**Target:** DUF6221 family protein, from Streptomyces: MDDLVQFLRDRLDEDEQTAARAAGISSDTPASPRWYALLESVKRGWELFTDQRRLVASPLNEFDARHAARHDPARVLAEVDARRQIVDLHGPLHVQGDPITGCTTCSWRDEMDDLHVEWPCPTLRLLGVPDADHPDYREEWRPNA
**Starting binder, 63 residues:** SDLSPEEVKDNKLILKSQLDVLHQDPGPGHLVIDELQIIEEKAKNHPELQKYVSEIKKIIEAQ

Structure prediction before any mutation:
Amino acid sequence: MDDLVQFLRDRLDEDEQTAARAAGISSDTPASPRWYALLESVKRGWELFTDQRRLVASPLNEFDARHAARHDPARVLAEVDARRQIVDLHGPLHVQGDPITGCTTCSWRDEMDDLHVEWPCPTLRLLGVPDADHPDYREEWRPNA
Amino acid sequence: SDLSPEEVKDNKLILKSQLDVLHQDPGPGHLVIDELQIIEEKAKNHPELQKYVSEIKKIIEAQ
């Protein structure tokens, strides 16, 4: 049993839920997943607006506003979707007679040679690094430098 | 009355933020149009501001 993939999916579900709630996607009203950094008054400072004209935050300095807009709910949801596809691509491969489970995407074999990459593979382990401070994270998952 | 150099600088920053929004995503012209029209009136004697106003209007009108 490998807990890393379940750990990854749990963190992606949390990210998705947080972003979807911020965007209002589960409501009957139009979703507002895009955020924009605007300066409308130098005295008031930078502000973060949704595409539905809701004020998300004010005042912000320029760098905070631009950072927040760049990592809006729409972008987070796209990142979650891409990371789920990566997790699915790097599934376990059980070859009969092989004592070590390999990664189906990273491993390969021909008549002359093979490349056996142990599962969970370095790609899966890298995906876990942003959540290395999570209490369920296990240090054995950390990719070797 | 005419804009001070500081006011020209401030309005330029405001217009740059509007242009950045429109480059990020086609379609949010409604977020910027009211402030753009206010700045356009102020910008009559300031070619550097007029340049930004013209660019932003082109993007909005292409939608």

Everything below, structures and effects alike, is computed by a structure prediction model rather than measured, and real binding may differ.

## Gln18Leu/Asp20Gln

Binding of the binder after Gln18Leu/Asp20Gln is predicted to be worse than that of the current lead, which here is the starting design and stays in place. Both positions are on the binder's first helix. Gln18 only grazes target Leu38, while Asp20 forms a salt bridge with target Arg66. The model can't place either new side chain reliably, so there are no new contacts to read. A likely factor is charge: neutral Gln can't replace the salt bridge that Asp20 makes. The pair was tested together, so Gln18Leu may contribute too.

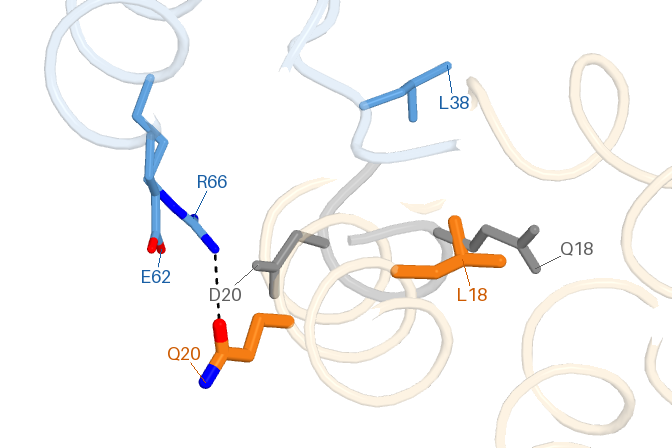
Close-up of Gln18Leu/Asp20Gln, old side chains gray, new ones orange, and target residues Leu38, Glu62 and Arg66 blue. Here and below, any dashes link polar atoms that lie close in one sampled model; the text follows the consensus of the predictions, so the two can differ.

## Asp10Ser/Val32Asp

For the Asp10Ser/Val32Asp variant, binding to the target probably deteriorates, and by a wide margin. The current lead is unchanged. Asp10, on the first helix, rests against target Val42; Val32, on the second helix, has only light contact with target Leu38. Neither replacement gets a trustworthy position. My inference is that Val32Asp hurts by putting a charge near greasy Leu38, but the two substitutions can't be separated here.

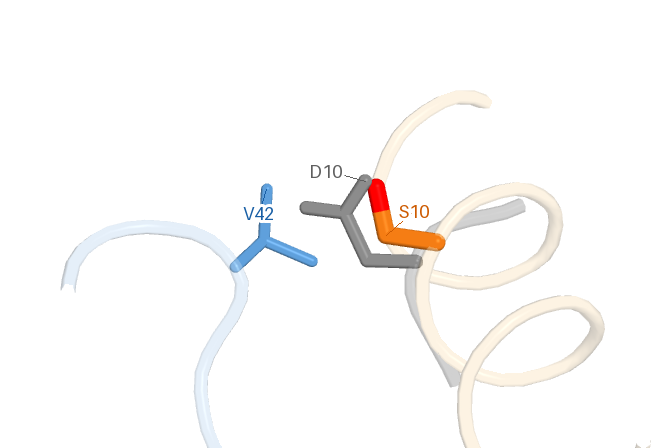
Close-up of Asp10Ser, laid onto the earlier design's pose, with target residue Val42.

## Val21Ile/Asp25Thr

Carrying Val21Ile/Asp25Thr, the binder is predicted to bind worse than the current lead, so neither substitution is kept. Val21 sits on the first helix against target Tyr36 and Leu38. Asp25, in the loop between the helices, does more: a salt bridge with target Arg34, plus a hydrogen bond to and packing against target Tyr36. The new side chains can't be placed with confidence. Thr has no charge to offer Arg34, which probably accounts for part of the loss, while the share due to Val21Ile stays open.

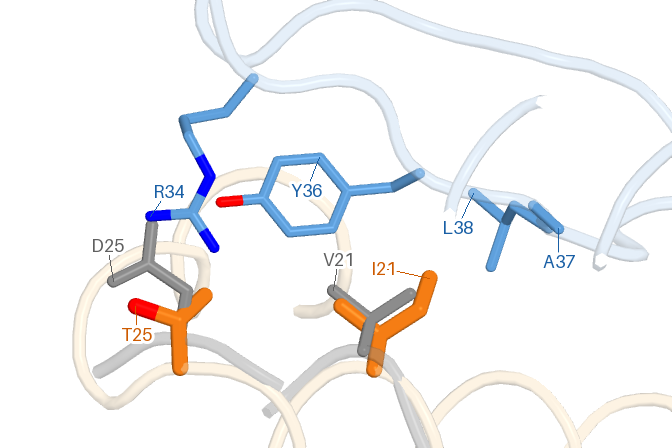
Close-up of Val21Ile/Asp25Thr with target residues Arg34, Tyr36, Ala37 and Leu38.

## Pro28Ile/Glu35Asp

Where Pro28Ile/Glu35Asp is made, this binder's affinity is predicted to climb, and the design becomes the current lead. Residue 28 is in the loop and touches target Tyr36 both as Pro and as Ile. Residue 35 is on the second helix, where Glu barely meets target Glu40. Asp35 still sits near that like charge, but it also forms a salt bridge with target Arg53. Nearby, binder Leu31 and Val32 now pack against target Leu38. The new salt bridge and the added greasy contact plausibly help, though the credit can't be divided between the two substitutions.

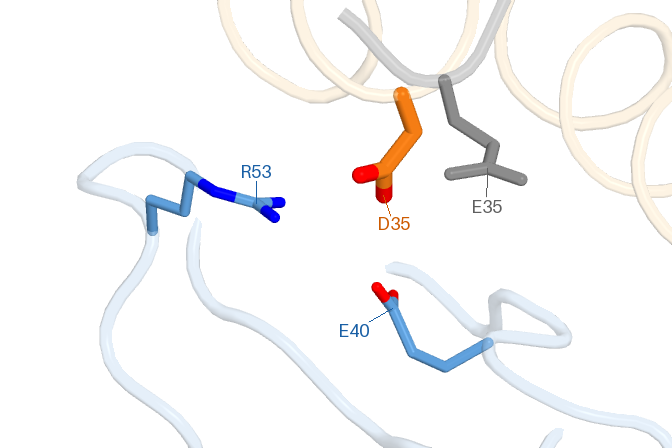
Close-up of Glu35Asp with target residues Glu40 and Arg53.

## Ile28Leu/Leu31Ala

Binding of the binder after Ile28Leu/Leu31Ala is predicted to be worse than that of the current lead, which stays as it was. Leu28 keeps the loop's contact with target Tyr36. On the second helix, Leu31 packs against target Tyr36, Leu38 and Arg53; Ala31 gives up the first two, keeps Arg53 and picks up Phe49. Its backbone hydrogen bond to Arg53 survives. The small Ala side chain probably covers too little greasy surface. The Val32 contact with Leu38 and the Asp35 salt bridge with Arg53 also disappear.

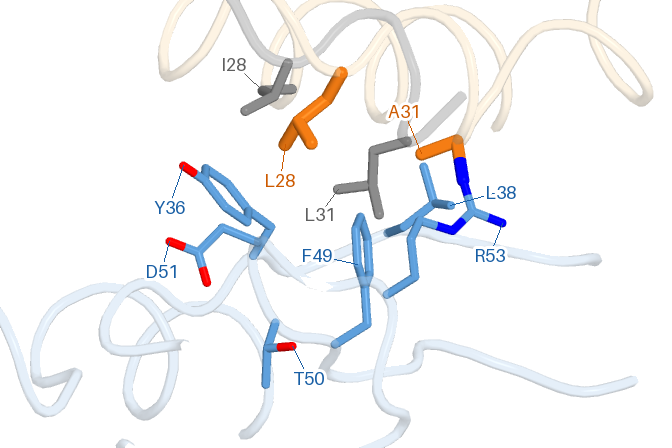
Close-up of Ile28Leu/Leu31Ala with target residues Tyr36, Leu38, Phe49, Thr50, Asp51 and Arg53.

## Asp10Asn/Ile28Val

For the Asp10Asn/Ile28Val variant, binding to the target probably persists unchanged, and the current lead is retained. Asn10 rests on target Val42 just as Asp10 does, and Val28 still meets target Tyr36. The one listed loss is the contact between binder Leu31 and target Leu38. Since Val42 is uncharged, it plausibly matters little whether residue 10 carries a charge, as long as its size is similar.

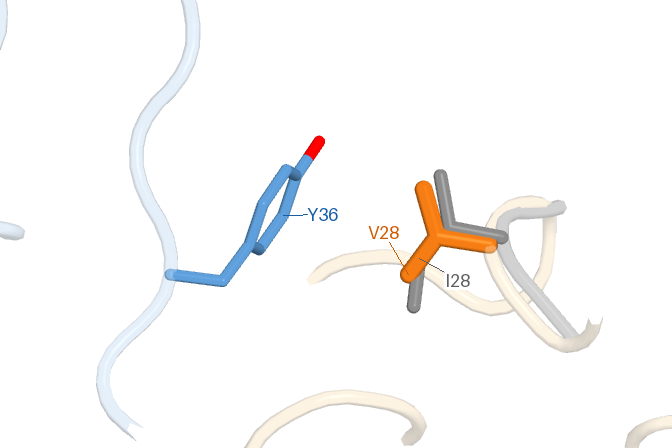
Close-up of Ile28Val with target residue Tyr36.

## Asp20Gln/His30Tyr

Carrying Asp20Gln/His30Tyr, the binder is predicted to bind worse than the current lead, which remains the reference. Gln20 now has a visible position: it hydrogen-bonds to target Arg66 where Asp20 forms a salt bridge. At the start of the second helix, Tyr30 keeps the side-chain hydrogen bond that His30 makes to the backbone of target Asp51. The salt bridge between binder Asp35 and target Arg53 is lost as well. Trading a charged pairing for a neutral one probably costs binding, but the effect of His30Tyr isn't isolated.

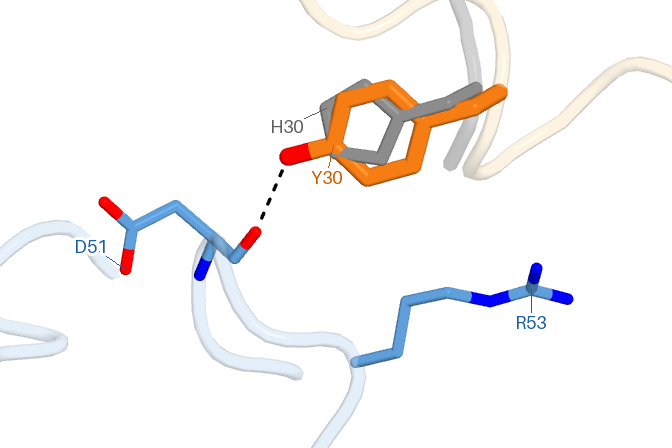
Close-up of His30Tyr with target residues Asp51 and Arg53.

## Leu13Ala/Val32Leu

Where Leu13Ala/Val32Leu is made, this binder's affinity is predicted to slip, and the current lead stands. Leu13, on the first helix, brushes target Leu39 and Val42; Ala13 reaches only Leu39. Leu32 still packs against target Leu38. Binder Gln24 gains a hydrogen bond to the backbone of target Trp35, but Val21 loses Leu38, Leu31 loses Tyr36 and His30 loses its bond to the Asp51 backbone. The bulkier Leu32 may disturb its neighbors, though Leu13Ala could equally be involved.

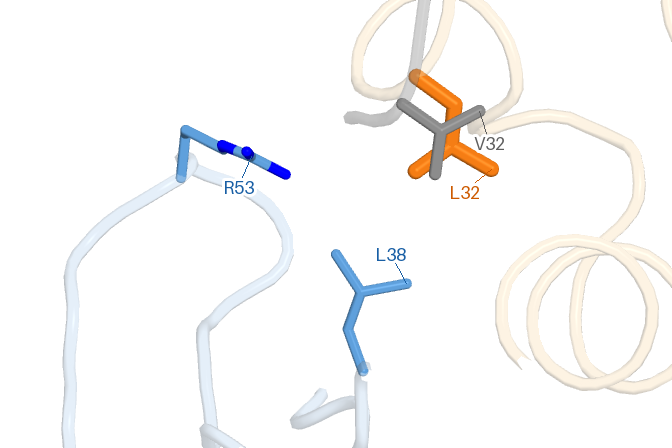
Close-up of Val32Leu with target residues Leu38 and Arg53.

## Asp10Glu/Ile14Tyr

Binding of the binder after Asp10Glu/Ile14Tyr is predicted to be much worse than that of the current lead, which is kept. Glu10 still rests on target Val42. One helix turn along, Ile14 packs against target Leu39 and Glu40, whereas Tyr14 only skims them. On the second helix, His30 loses its bond to the Asp51 backbone, and Leu31 loses both Tyr36 and Leu38; Ile28 gains contact with Asp51. The larger, more polar Tyr probably fits poorly where Ile sits.

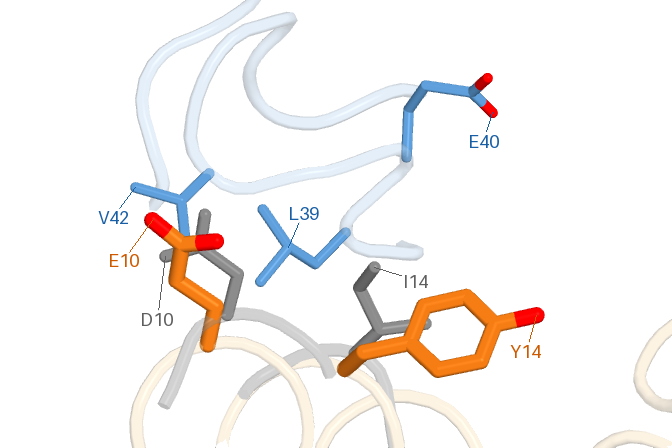
Close-up of Asp10Glu/Ile14Tyr with target residues Leu39, Glu40 and Val42.

## Asp10Tyr/Val21Ile

For the Asp10Tyr/Val21Ile variant, binding to the target probably deteriorates, so the current lead doesn't change. Tyr10 leaves target Val42 and packs against target Leu39 instead. Ile21 holds the same two target residues as Val21, Tyr36 and Leu38, while binder Leu31 loses Leu38. Tyr is much larger than Asp, which may be why residue 10 shifts, but the contacts don't show which substitution does the damage.

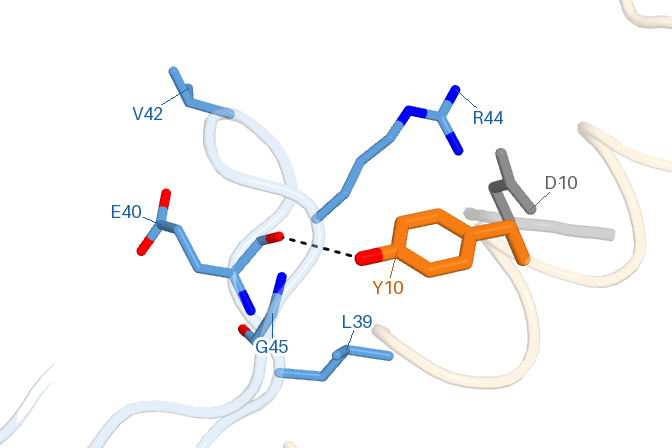
Close-up of Asp10Tyr with target residues Leu39, Glu40, Val42, Arg44 and Gly45.

## Gln24Asp/Leu31Phe

Carrying Gln24Asp/Leu31Phe, the binder is predicted to bind worse than the current lead, which is carried on unchanged. Gln24, near the end of the first helix, lightly touches target Arg34, Trp35 and Tyr36; Asp24 has no lasting contact. Phe31 keeps the backbone hydrogen bond to target Arg53 but loses side-chain packing on Tyr36, Leu38 and Arg53. The His30 bond to the Asp51 backbone and the Val32 contact with Leu38 go too. Phe is greasy enough, so its rigid, bulky ring is the likelier problem.

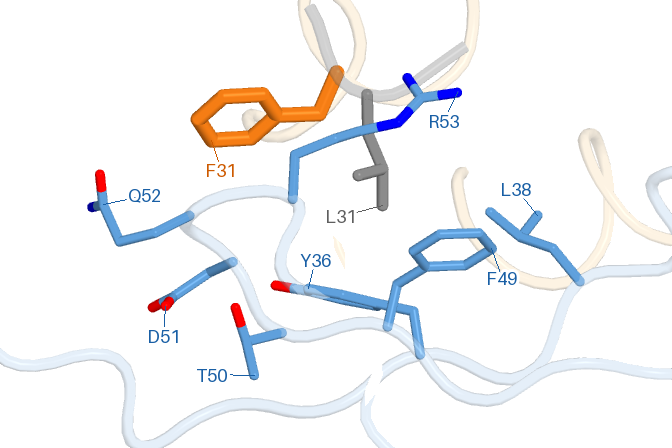
Close-up of Leu31Phe with target residues Tyr36, Leu38, Phe49, Thr50, Asp51, Gln52 and Arg53.

## Ile14Phe/Ile28Leu

Where Ile14Phe/Ile28Leu is made, this binder's affinity is predicted to slip a long way, and the current lead holds. Phe14 stays against target Glu40 but gives up target Leu39. Leu28 keeps Tyr36 and adds Asp51. Elsewhere, Val21 loses Leu38 and Leu31 loses Tyr36, while His30 swaps its side-chain bond to the Asp51 backbone for a backbone bond to Arg53. An aromatic ring at position 14 is probably too bulky for this spot, although Ile28Leu came along with it.

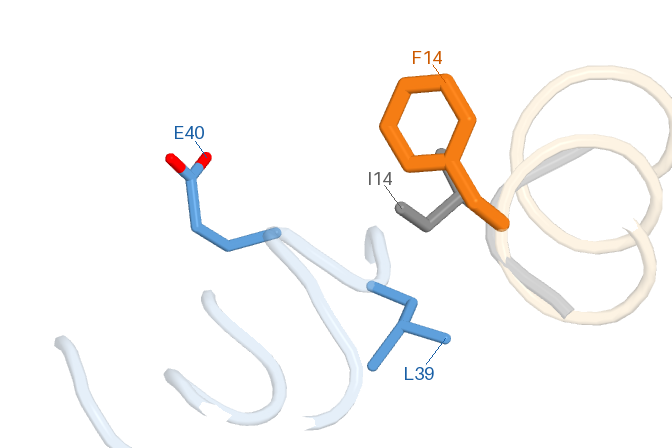
Close-up of Ile14Phe with target residues Leu39 and Glu40.

## Gln18Asn/Leu31Met

Binding of the binder after Gln18Asn/Leu31Met is predicted to be worse than that of the current lead, so that design stays. Asn18 brushes target Leu38 much as Gln18 does. Met31 keeps target Tyr36 and the backbone hydrogen bond to Arg53, and gains Phe49, but its side chain loses Leu38 and Arg53. Val32 also comes off Leu38. Reduced cover over Leu38 is a reasonable explanation, with Ile still at position 28 in this design.

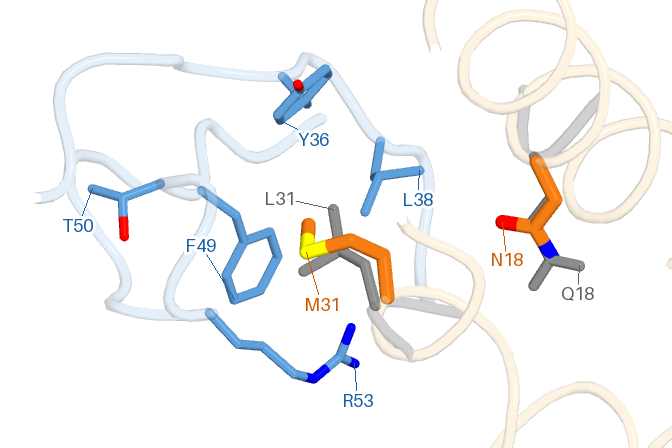
Close-up of Gln18Asn/Leu31Met with target residues Tyr36, Leu38, Phe49, Thr50 and Arg53.

## Gly29Tyr/His30Phe

For the Gly29Tyr/His30Phe variant, binding to the target probably deteriorates, and the current lead is kept. Residue 29, at the start of the second helix, has no lasting target contact as Gly or as Tyr. Phe30 can't make the side-chain hydrogen bond that His30 gives to the Asp51 backbone, and it finds no steady contact in exchange. That lost polar contact probably matters, as may the missing salt bridge between Asp35 and target Arg53.

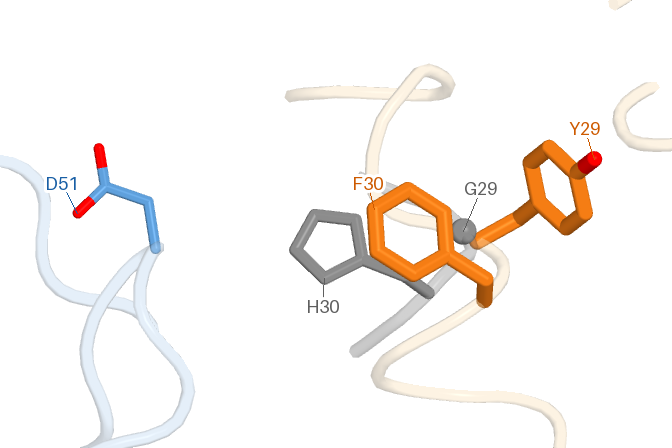
Close-up of Gly29Tyr/His30Phe with target residue Asp51.

## Ile28Ala/Leu31Met

Carrying Ile28Ala/Leu31Met, the binder is predicted to bind better than the current lead, and it takes over that role. Ala28 still touches target Tyr36. Met31 now packs against target Tyr36, Leu38, Phe49, Asp51 and Arg53, and keeps its backbone hydrogen bond to Arg53. This comes despite losing the Val32 contact with Leu38 and the Asp35 salt bridge with Arg53. Met31 reached fewer residues beside Ile28, so the smaller Ala28 possibly leaves it more room.

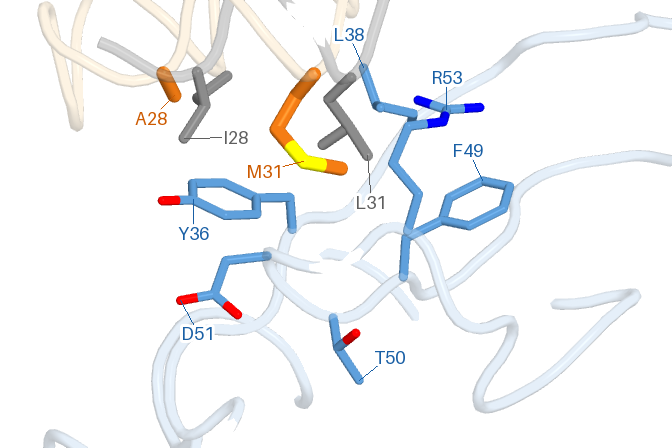
Close-up of Ile28Ala/Leu31Met with target residues Tyr36, Leu38, Phe49, Thr50, Asp51 and Arg53.

## Ala28Val/Asp35Tyr

Where Ala28Val/Asp35Tyr is made, this binder's affinity is predicted to slip, and the current lead is left alone. Val28 keeps target Tyr36, but Met31 loses Leu38 and Arg53. Asp35 sits near the like charge of target Glu40; Tyr35 removes that clash yet makes no steady contact of its own. Binder Lys16 also ends up near target Arg66, another like charge. The narrower reach of Met31 is the likeliest cause, perhaps because Val28 is bulkier than Ala28.

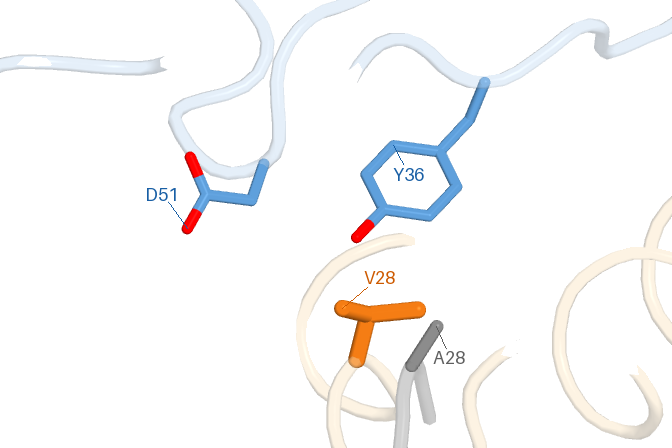
Close-up of Ala28Val with target residues Tyr36 and Asp51.

## Asn11Leu/Asp35Leu

Binding of the binder after Asn11Leu/Asp35Leu is predicted to be better than that of the current lead, so both substitutions are adopted. Residue 11, on the first helix, has no lasting target contact before or after. Leu35 packs against target Glu40, where Asp35 only placed a like charge nearby. Removing that repulsion while gaining contact is a plausible reason, though any indirect effect of Asn11Leu can't be ruled out.

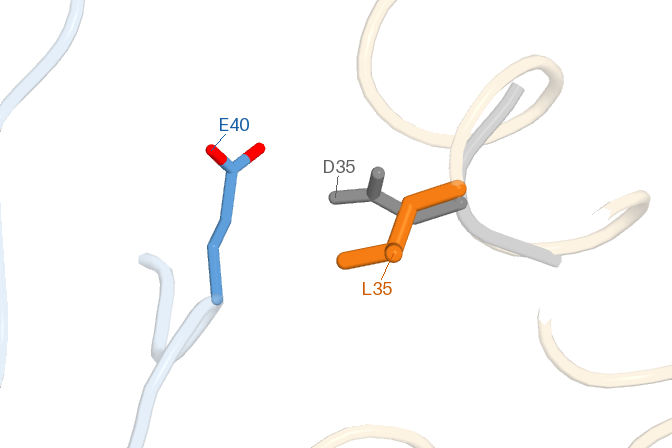
Close-up of Asp35Leu with target residue Glu40.

## The best design

This last lead is the best overall, and is predicted to bind far better than the starting design. It carries Asn11Leu, Pro28Ala, Leu31Met and Glu35Leu.

**Final binder:** SDLSPEEVKDLKLILKSQLDVLHQDPGAGHMVIDLLQIIEEKAKNHPELQKYVSEIKKIIEAQ

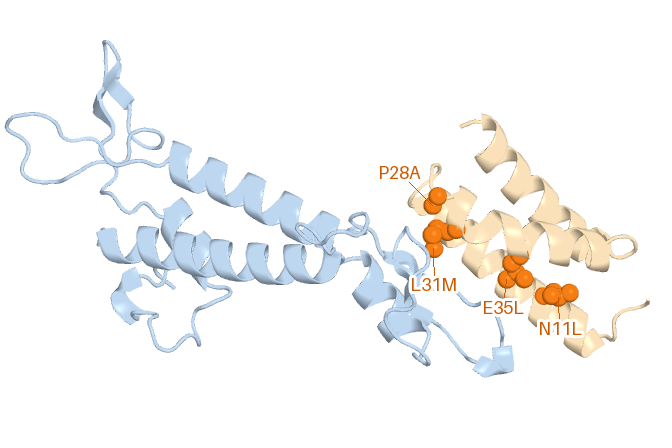
The whole final complex, target pale blue and binder pale orange, with the side chains that differ from the start as orange spheres.

## What this target wants from a binder

The predictions favor acids facing the target's arginines: Asp20 toward Arg66 and Asp25 toward Arg34. Both designs with Gln20 fare worse, as does the one with Thr25, always alongside another change.

In the middle, they favor a flexible, greasy side chain at 31, with Met beside a small Ala28. Ala31 and Phe31 both fall short, and Met31 does too when Ile28 is next to it. Val21 and Ile14 are best left alone: both aromatics at 14 come with large predicted losses, and Ile21 never appears in an improved design.

His30 is worth keeping for its bond to the Asp51 backbone. Tyr keeps that bond and Phe doesn't, yet both came in weaker designs. Ser17 was never varied, but it hydrogen-bonds to the Leu39 backbone and packs on Leu39 and Trp46, so it's a sensible one to hold.

At 35, near Glu40, Leu looks better than an acid, and Tyr finds no grip. Position 10 tolerates Asn, but Tyr there moves off Val42. Avoid a charge at 32, near Leu38, with the caution that it was tested only together with Asp10Ser.